The target is peptide-methionine (S)-S-oxide reductase from Apatococcus.

Target sequence: MASNGNVPSNLETATFGMGCFWSPDATFSKVEGVVKTSVGYTGGSNPEPTYNSVCSNDGHTEAIKVVYDPSKVSYEQLLKTFITHHDPSRASGKAQYKSGIWTHDESQEAAARKVLQDYTDSHNGKQVATSVEPAGAWHDAEDYHQKYYVKETASTMI

Starting minibinder: MSLEEKLLELQYKVLNDESDLKQFKKKFKKEIEEIEKLMLENIENKQEVYEYISDISHLGEKYAEKHGISKKKLDKFMRKMIALADELAEKMPQ

All structures and binding outcomes here are computed predictions, not measurements.

Round 1 tries H58L+D86R. The binder's His58 hydrogen-bonds to the target's Asn52 and touches Cys55, while its Asp86 forms a salt bridge with the target's Lys147. Against the baseline, the starting design, the variant loses heavily on predicted affinity. It cannot be placed reliably on the target. Leucine cannot hydrogen-bond and arginine would repel lysine, so either edit could be responsible.

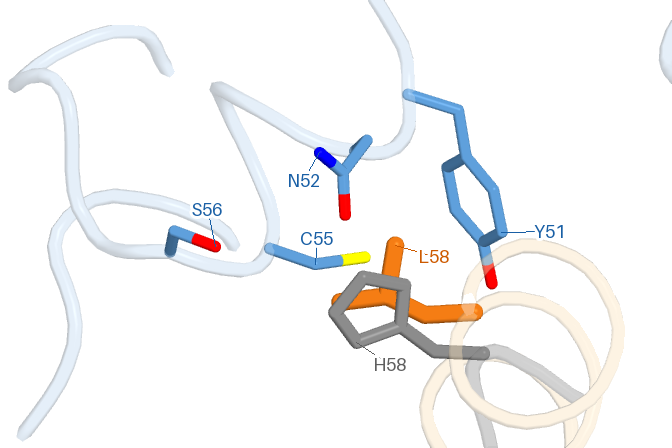
H58L overlaid on the earlier pose near Asn52 and Cys55, with the old side chain gray, the new one orange and target residues blue. Here and below, any dashes link polar atoms that lie close in one sampled model; the description keeps to bonds found in a majority of the models.

Round 2, H58F+M78F, replaces His58 again, along with Met78, which rests against the target's Tyr51 and Tyr144. The pair is predicted to underperform the baseline badly, and no dependable binding mode emerges. Phenylalanine keeps a ring at 58 but lacks histidine's polar nitrogens, and at 78 it may be too rigid.

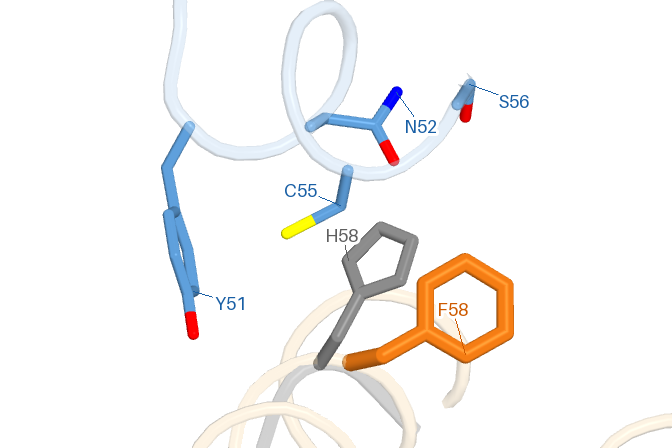
H58F overlaid on the earlier pose near the target's Asn52 and Cys55.

Round 3 brings S54I+S57L. Ser54 touches the target's Trp22 and hydrogen-bonds to Tyr51 and Tyr97; Ser57 only grazes Trp22 and Tyr51. With these edits, the complex is expected to be far less stable. Its geometry is uncertain, but two bulky hydrocarbons probably crowd this aromatic patch, and Ser54's hydroxyl is gone.

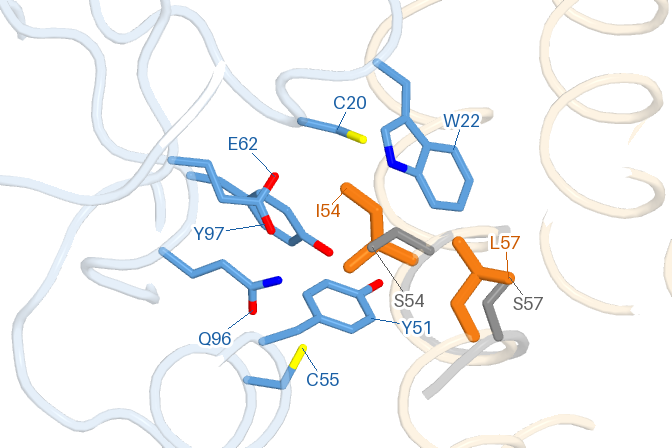
S54I+S57L overlaid on the earlier pose among the target's Trp22, Tyr51 and Tyr97.

Round 4 combines D55E+S57R. Besides the lightly engaged Ser57, this changes Asp55, which pairs with the target's Lys94 and hydrogen-bonds to Tyr97. Affinity is estimated to be far lower than the baseline's, with no trustworthy docking. Glutamate keeps the charge but may overreach its partners, and arginine may not fit at 57.

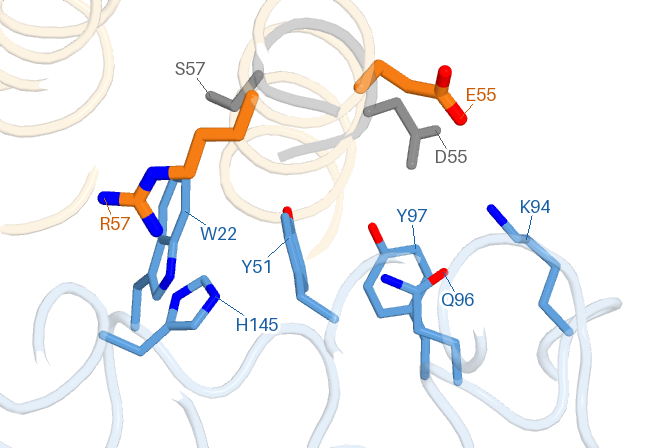
D55E+S57R overlaid on the earlier pose near the target's Tyr51, Lys94 and Tyr97.

Round 5, H58R+M78I, returns to the binder residues facing the target's Asn52 and Cys55 (His58) and Tyr51 and Tyr144 (Met78). The result is much weaker predicted binding, and the binder's position is unresolved. Arginine can hydrogen-bond but is much longer than histidine, while branched isoleucine lacks methionine's flexibility. Shape may matter at either site.

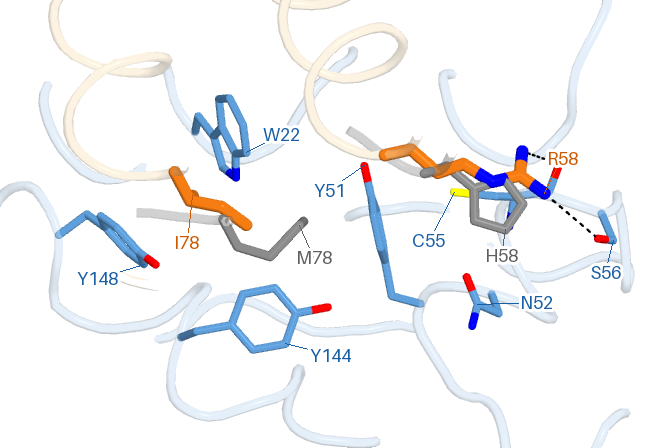
H58R+M78I beside the target's Tyr51, Asn52, Cys55 and Tyr144.

Round 6 makes one edit, I53Q, where the binder's isoleucine leans on the target's Trp22. The variant falls far behind the baseline in the predictions and finds no convincing fit. A polar amide is probably a poor substitute for hydrocarbon beside the tryptophan, and it might also unsettle the binder's own packing.

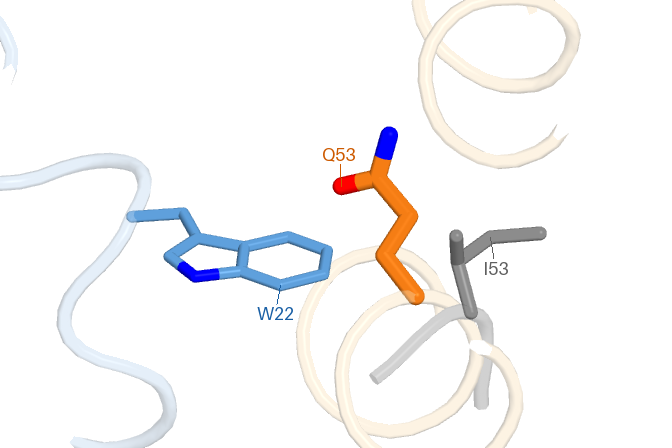
I53Q overlaid on the earlier pose next to the target's Trp22.

Round 7 tests E51G+R79E. The binder's Glu51 forms a salt bridge with the target's Arg90 and contacts Tyr97; its Arg79 pairs with Asp143 and touches Tyr144. Predicted affinity drops far below the baseline, leaving no reliable model of the complex. The edits remove the basis for both salt bridges, and glycine may also loosen the third helix.

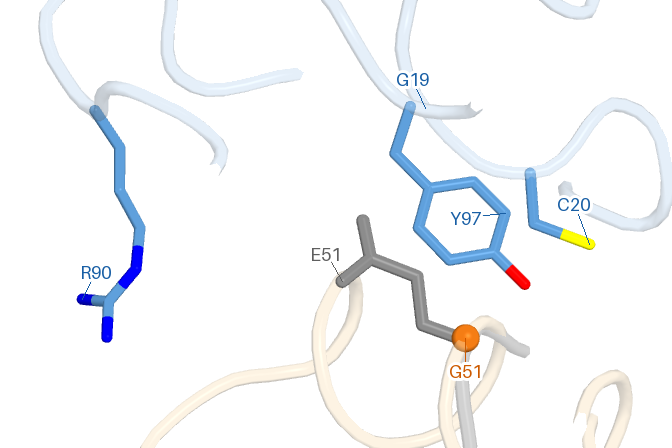
E51G near the target's Arg90 and Tyr97.

Round 8 tries Q11E+D75A. Gln11, on the binder's first helix, has no lasting target contact, while Asp75, on the fourth, lies against the target's Tyr144. The pair is predicted to outperform the baseline and takes its place. Ala75 still touches Tyr144, and the binder's Ser57 gains a hydrogen bond to Tyr51. Removing a charge beside an aromatic ring plausibly helps, though Glu11, still without steady contact, could contribute indirectly.

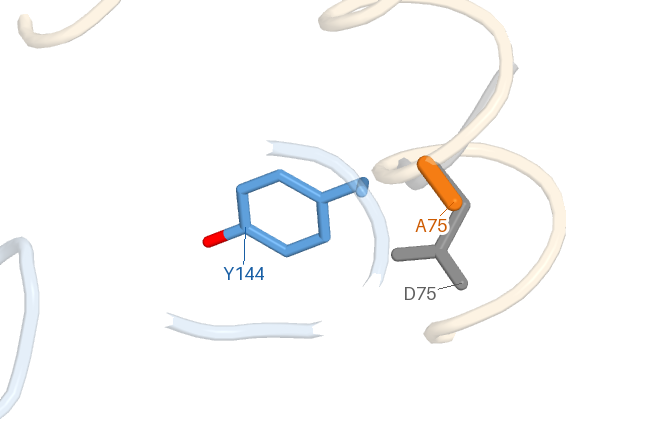
D75A beside the target's Tyr144.

Round 9 adds E51R+A85L, changing the binder's partner for the target's Arg90 and a small residue touching Trp22. The modelled complex is far less stable, with no clear arrangement. Arg51 would face another positive charge, and Leu85 may be too large for the space beside the tryptophan.

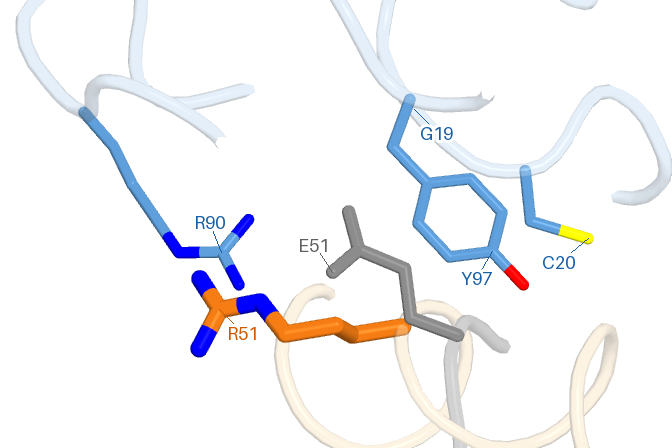
E51R overlaid on the earlier pose near the target's Arg90 and Tyr97.

Round 10 is E61Q, at a binder glutamate that hydrogen-bonds to the target's Tyr144 in the current baseline. Estimated affinity is higher, and the edit is kept. Gln61 preserves that bond and also touches Tyr51, while the binder's His58 gains contact with Asn52 and its Met78 with Trp22. A neutral amide likely sits more easily among tyrosines than a carboxylate, which is costly to strip of water.

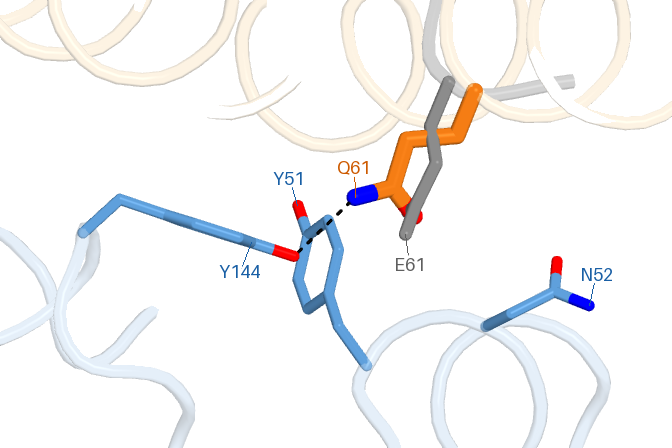
E61Q with the target's Tyr51, Asn52 and Tyr144.

Round 11 applies Y50R+A75P. The binder's Tyr50 covers the target's Cys20, Trp22 and Ser23, and Ala75 touches Tyr144. These edits produce much weaker predicted binding and no credible placement. Arginine trades a broad ring for a flexible charged chain, and proline could distort the fourth helix; either might be enough.

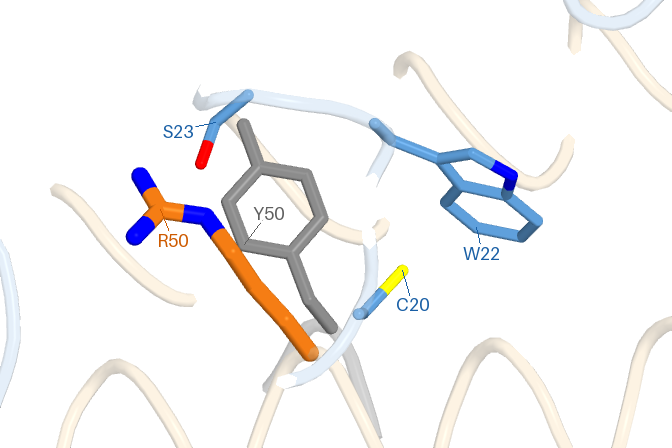
Y50R beside the target's Cys20, Trp22 and Ser23.

Round 12 tries I56A+S57A. Ile56 makes no consistent target contact, and Ser57 now hydrogen-bonds to the target's Tyr51. The variant outperforms the baseline in the predictions and replaces it. Ala57 merely brushes Trp22, the hydrogen bond is gone, and the binder's Ile53 and Gln61 lose their packing against Trp22 and Tyr51, respectively. The contacts don't explain the gain, though alanine's strong preference for helices might.

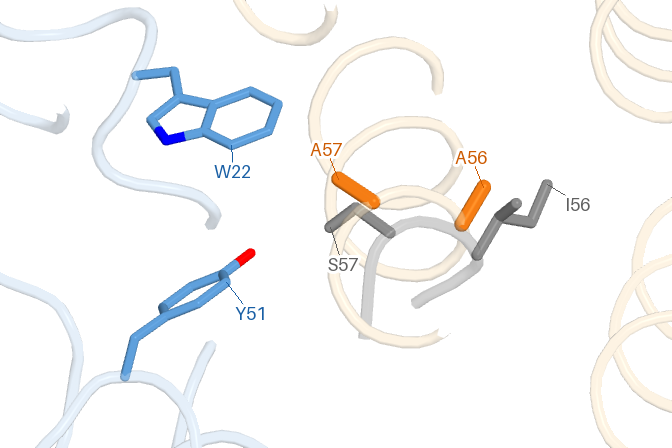
I56A+S57A with the target's Trp22 and Tyr51.

Round 13 makes L84V, at a fourth-helix position with no persistent target contact. The variant roughly ties on predicted affinity, so the baseline stands. Val84 also stays out of the interface, which probably explains why the smaller side chain matters little.

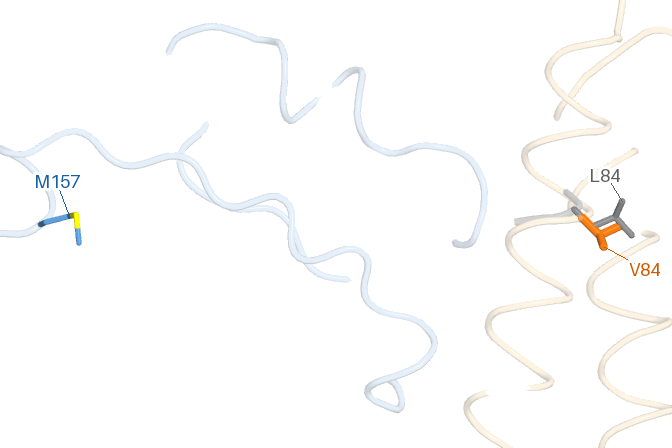
L84V with the target's Met157.

Round 14 pairs S54T+I82V. Both old residues touch the target's Trp22, and Ser54 also hydrogen-bonds to Tyr51 and Tyr97. The pair is predicted to underperform the baseline by a wide margin. Val82 still reaches Trp22, but Thr54 only rests against Tyr51, without serine's hydrogen bonds. The binder's His58 and Met81 gain contacts with Tyr51 and Trp22, respectively, while its Gln47 loses a bond to the backbone of the target's Asp87. Threonine's extra methyl may displace the hydroxyl, though the valine could share the blame.

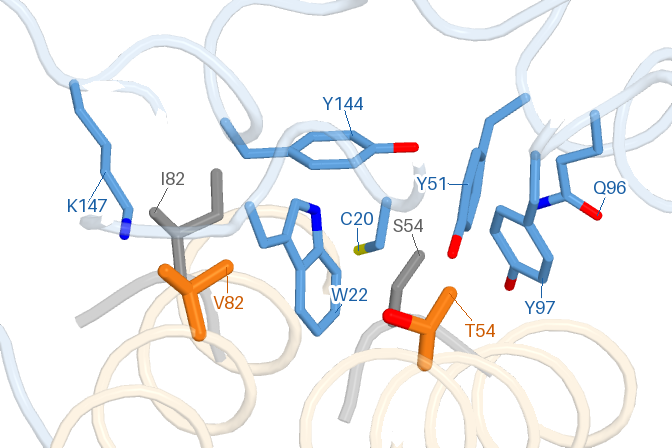
S54T+I82V among the target's Trp22, Tyr51 and Tyr97.

Round 15 tries E65N+L84M. Glu65 just skims the target's Asn52, and Leu84 has no regular partner on the target. The complex is expected to be about as stable as before, and the edits are not kept. Both new residues stay similarly peripheral, and a new hydrogen bond from the binder's Arg79 to the backbone of the target's Asp143 brings no clear benefit.

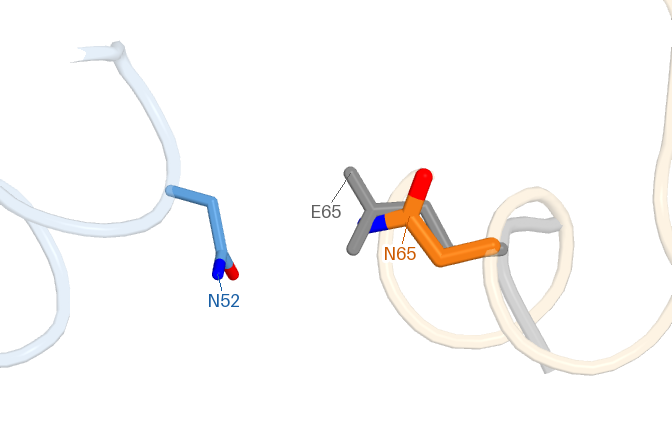
E65N near the target's Asn52.

Round 16 is Y50W+I53L. Tyr50 lies across the target's Cys20, Trp22 and Ser23, while Ile53 now only grazes Trp22. Estimated affinity is lower than the baseline's, and the edits are dropped. Both replacements keep those contacts, but the binder's Gln47 again loses its bond to the target's Asp87. The larger ring or the reshaped side chain at 53 may nudge the helix out of position.

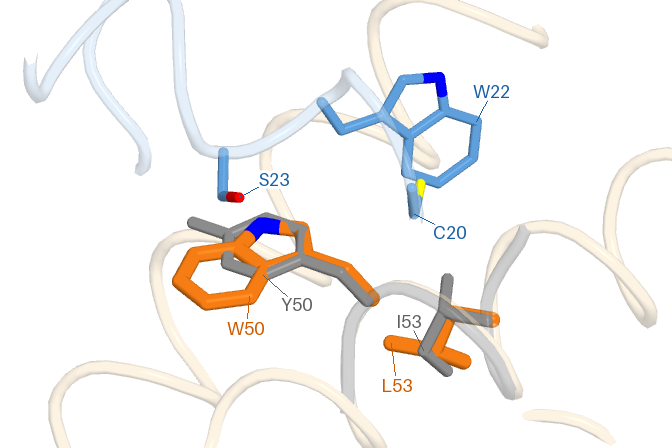
Y50W+I53L beside the target's Cys20, Trp22 and Ser23.

The best design is the one from round 12, carrying Q11E+I56A+S57A+E61Q+D75A. It has a confidently modelled interface and is predicted to bind far better than the start.

Final minibinder: MSLEEKLLELEYKVLNDESDLKQFKKKFKKEIEEIEKLMLENIENKQEVYEYISDAAHLGQKYAEKHGISKKKLAKFMRKMIALADELAEKMPQ

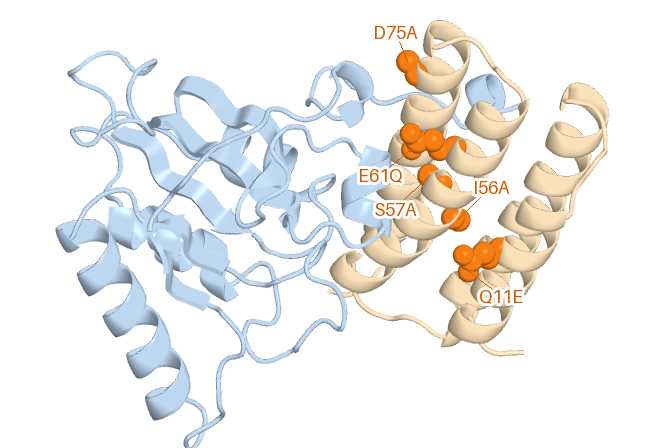
The whole final complex, with the target pale blue, the binder pale orange and the changed side chains as orange spheres.

The predictions favor a binder whose third and fourth helices gather around the target's Trp22, Tyr51 and Tyr144. That means an aromatic Tyr50, hydrophobic Met78 and Ile82, a small Ala85, and a hydrophobic Ile53 nearby. Polar contacts appear to need a precise fit: Ser54 to the target's Tyr51 and Tyr97, Glu51 to Arg90, Asp55 to Lys94, His58 to Asn52, and Gln47 to the backbone of Asp87. Most of these positions were changed only in pairs, and Gln47 not at all, so their individual weights are uncertain.

Near the target's tyrosines, the predictions favor neutral side chains: glutamine at binder position 61 and, on paired evidence, alanine at 57 and 75. Positions 65 and 84 look tolerant. The changes to avoid are added bulk at 54 or 57, a polar residue at 53, proline in a contact helix, and charge reversals opposite the target's charged residues.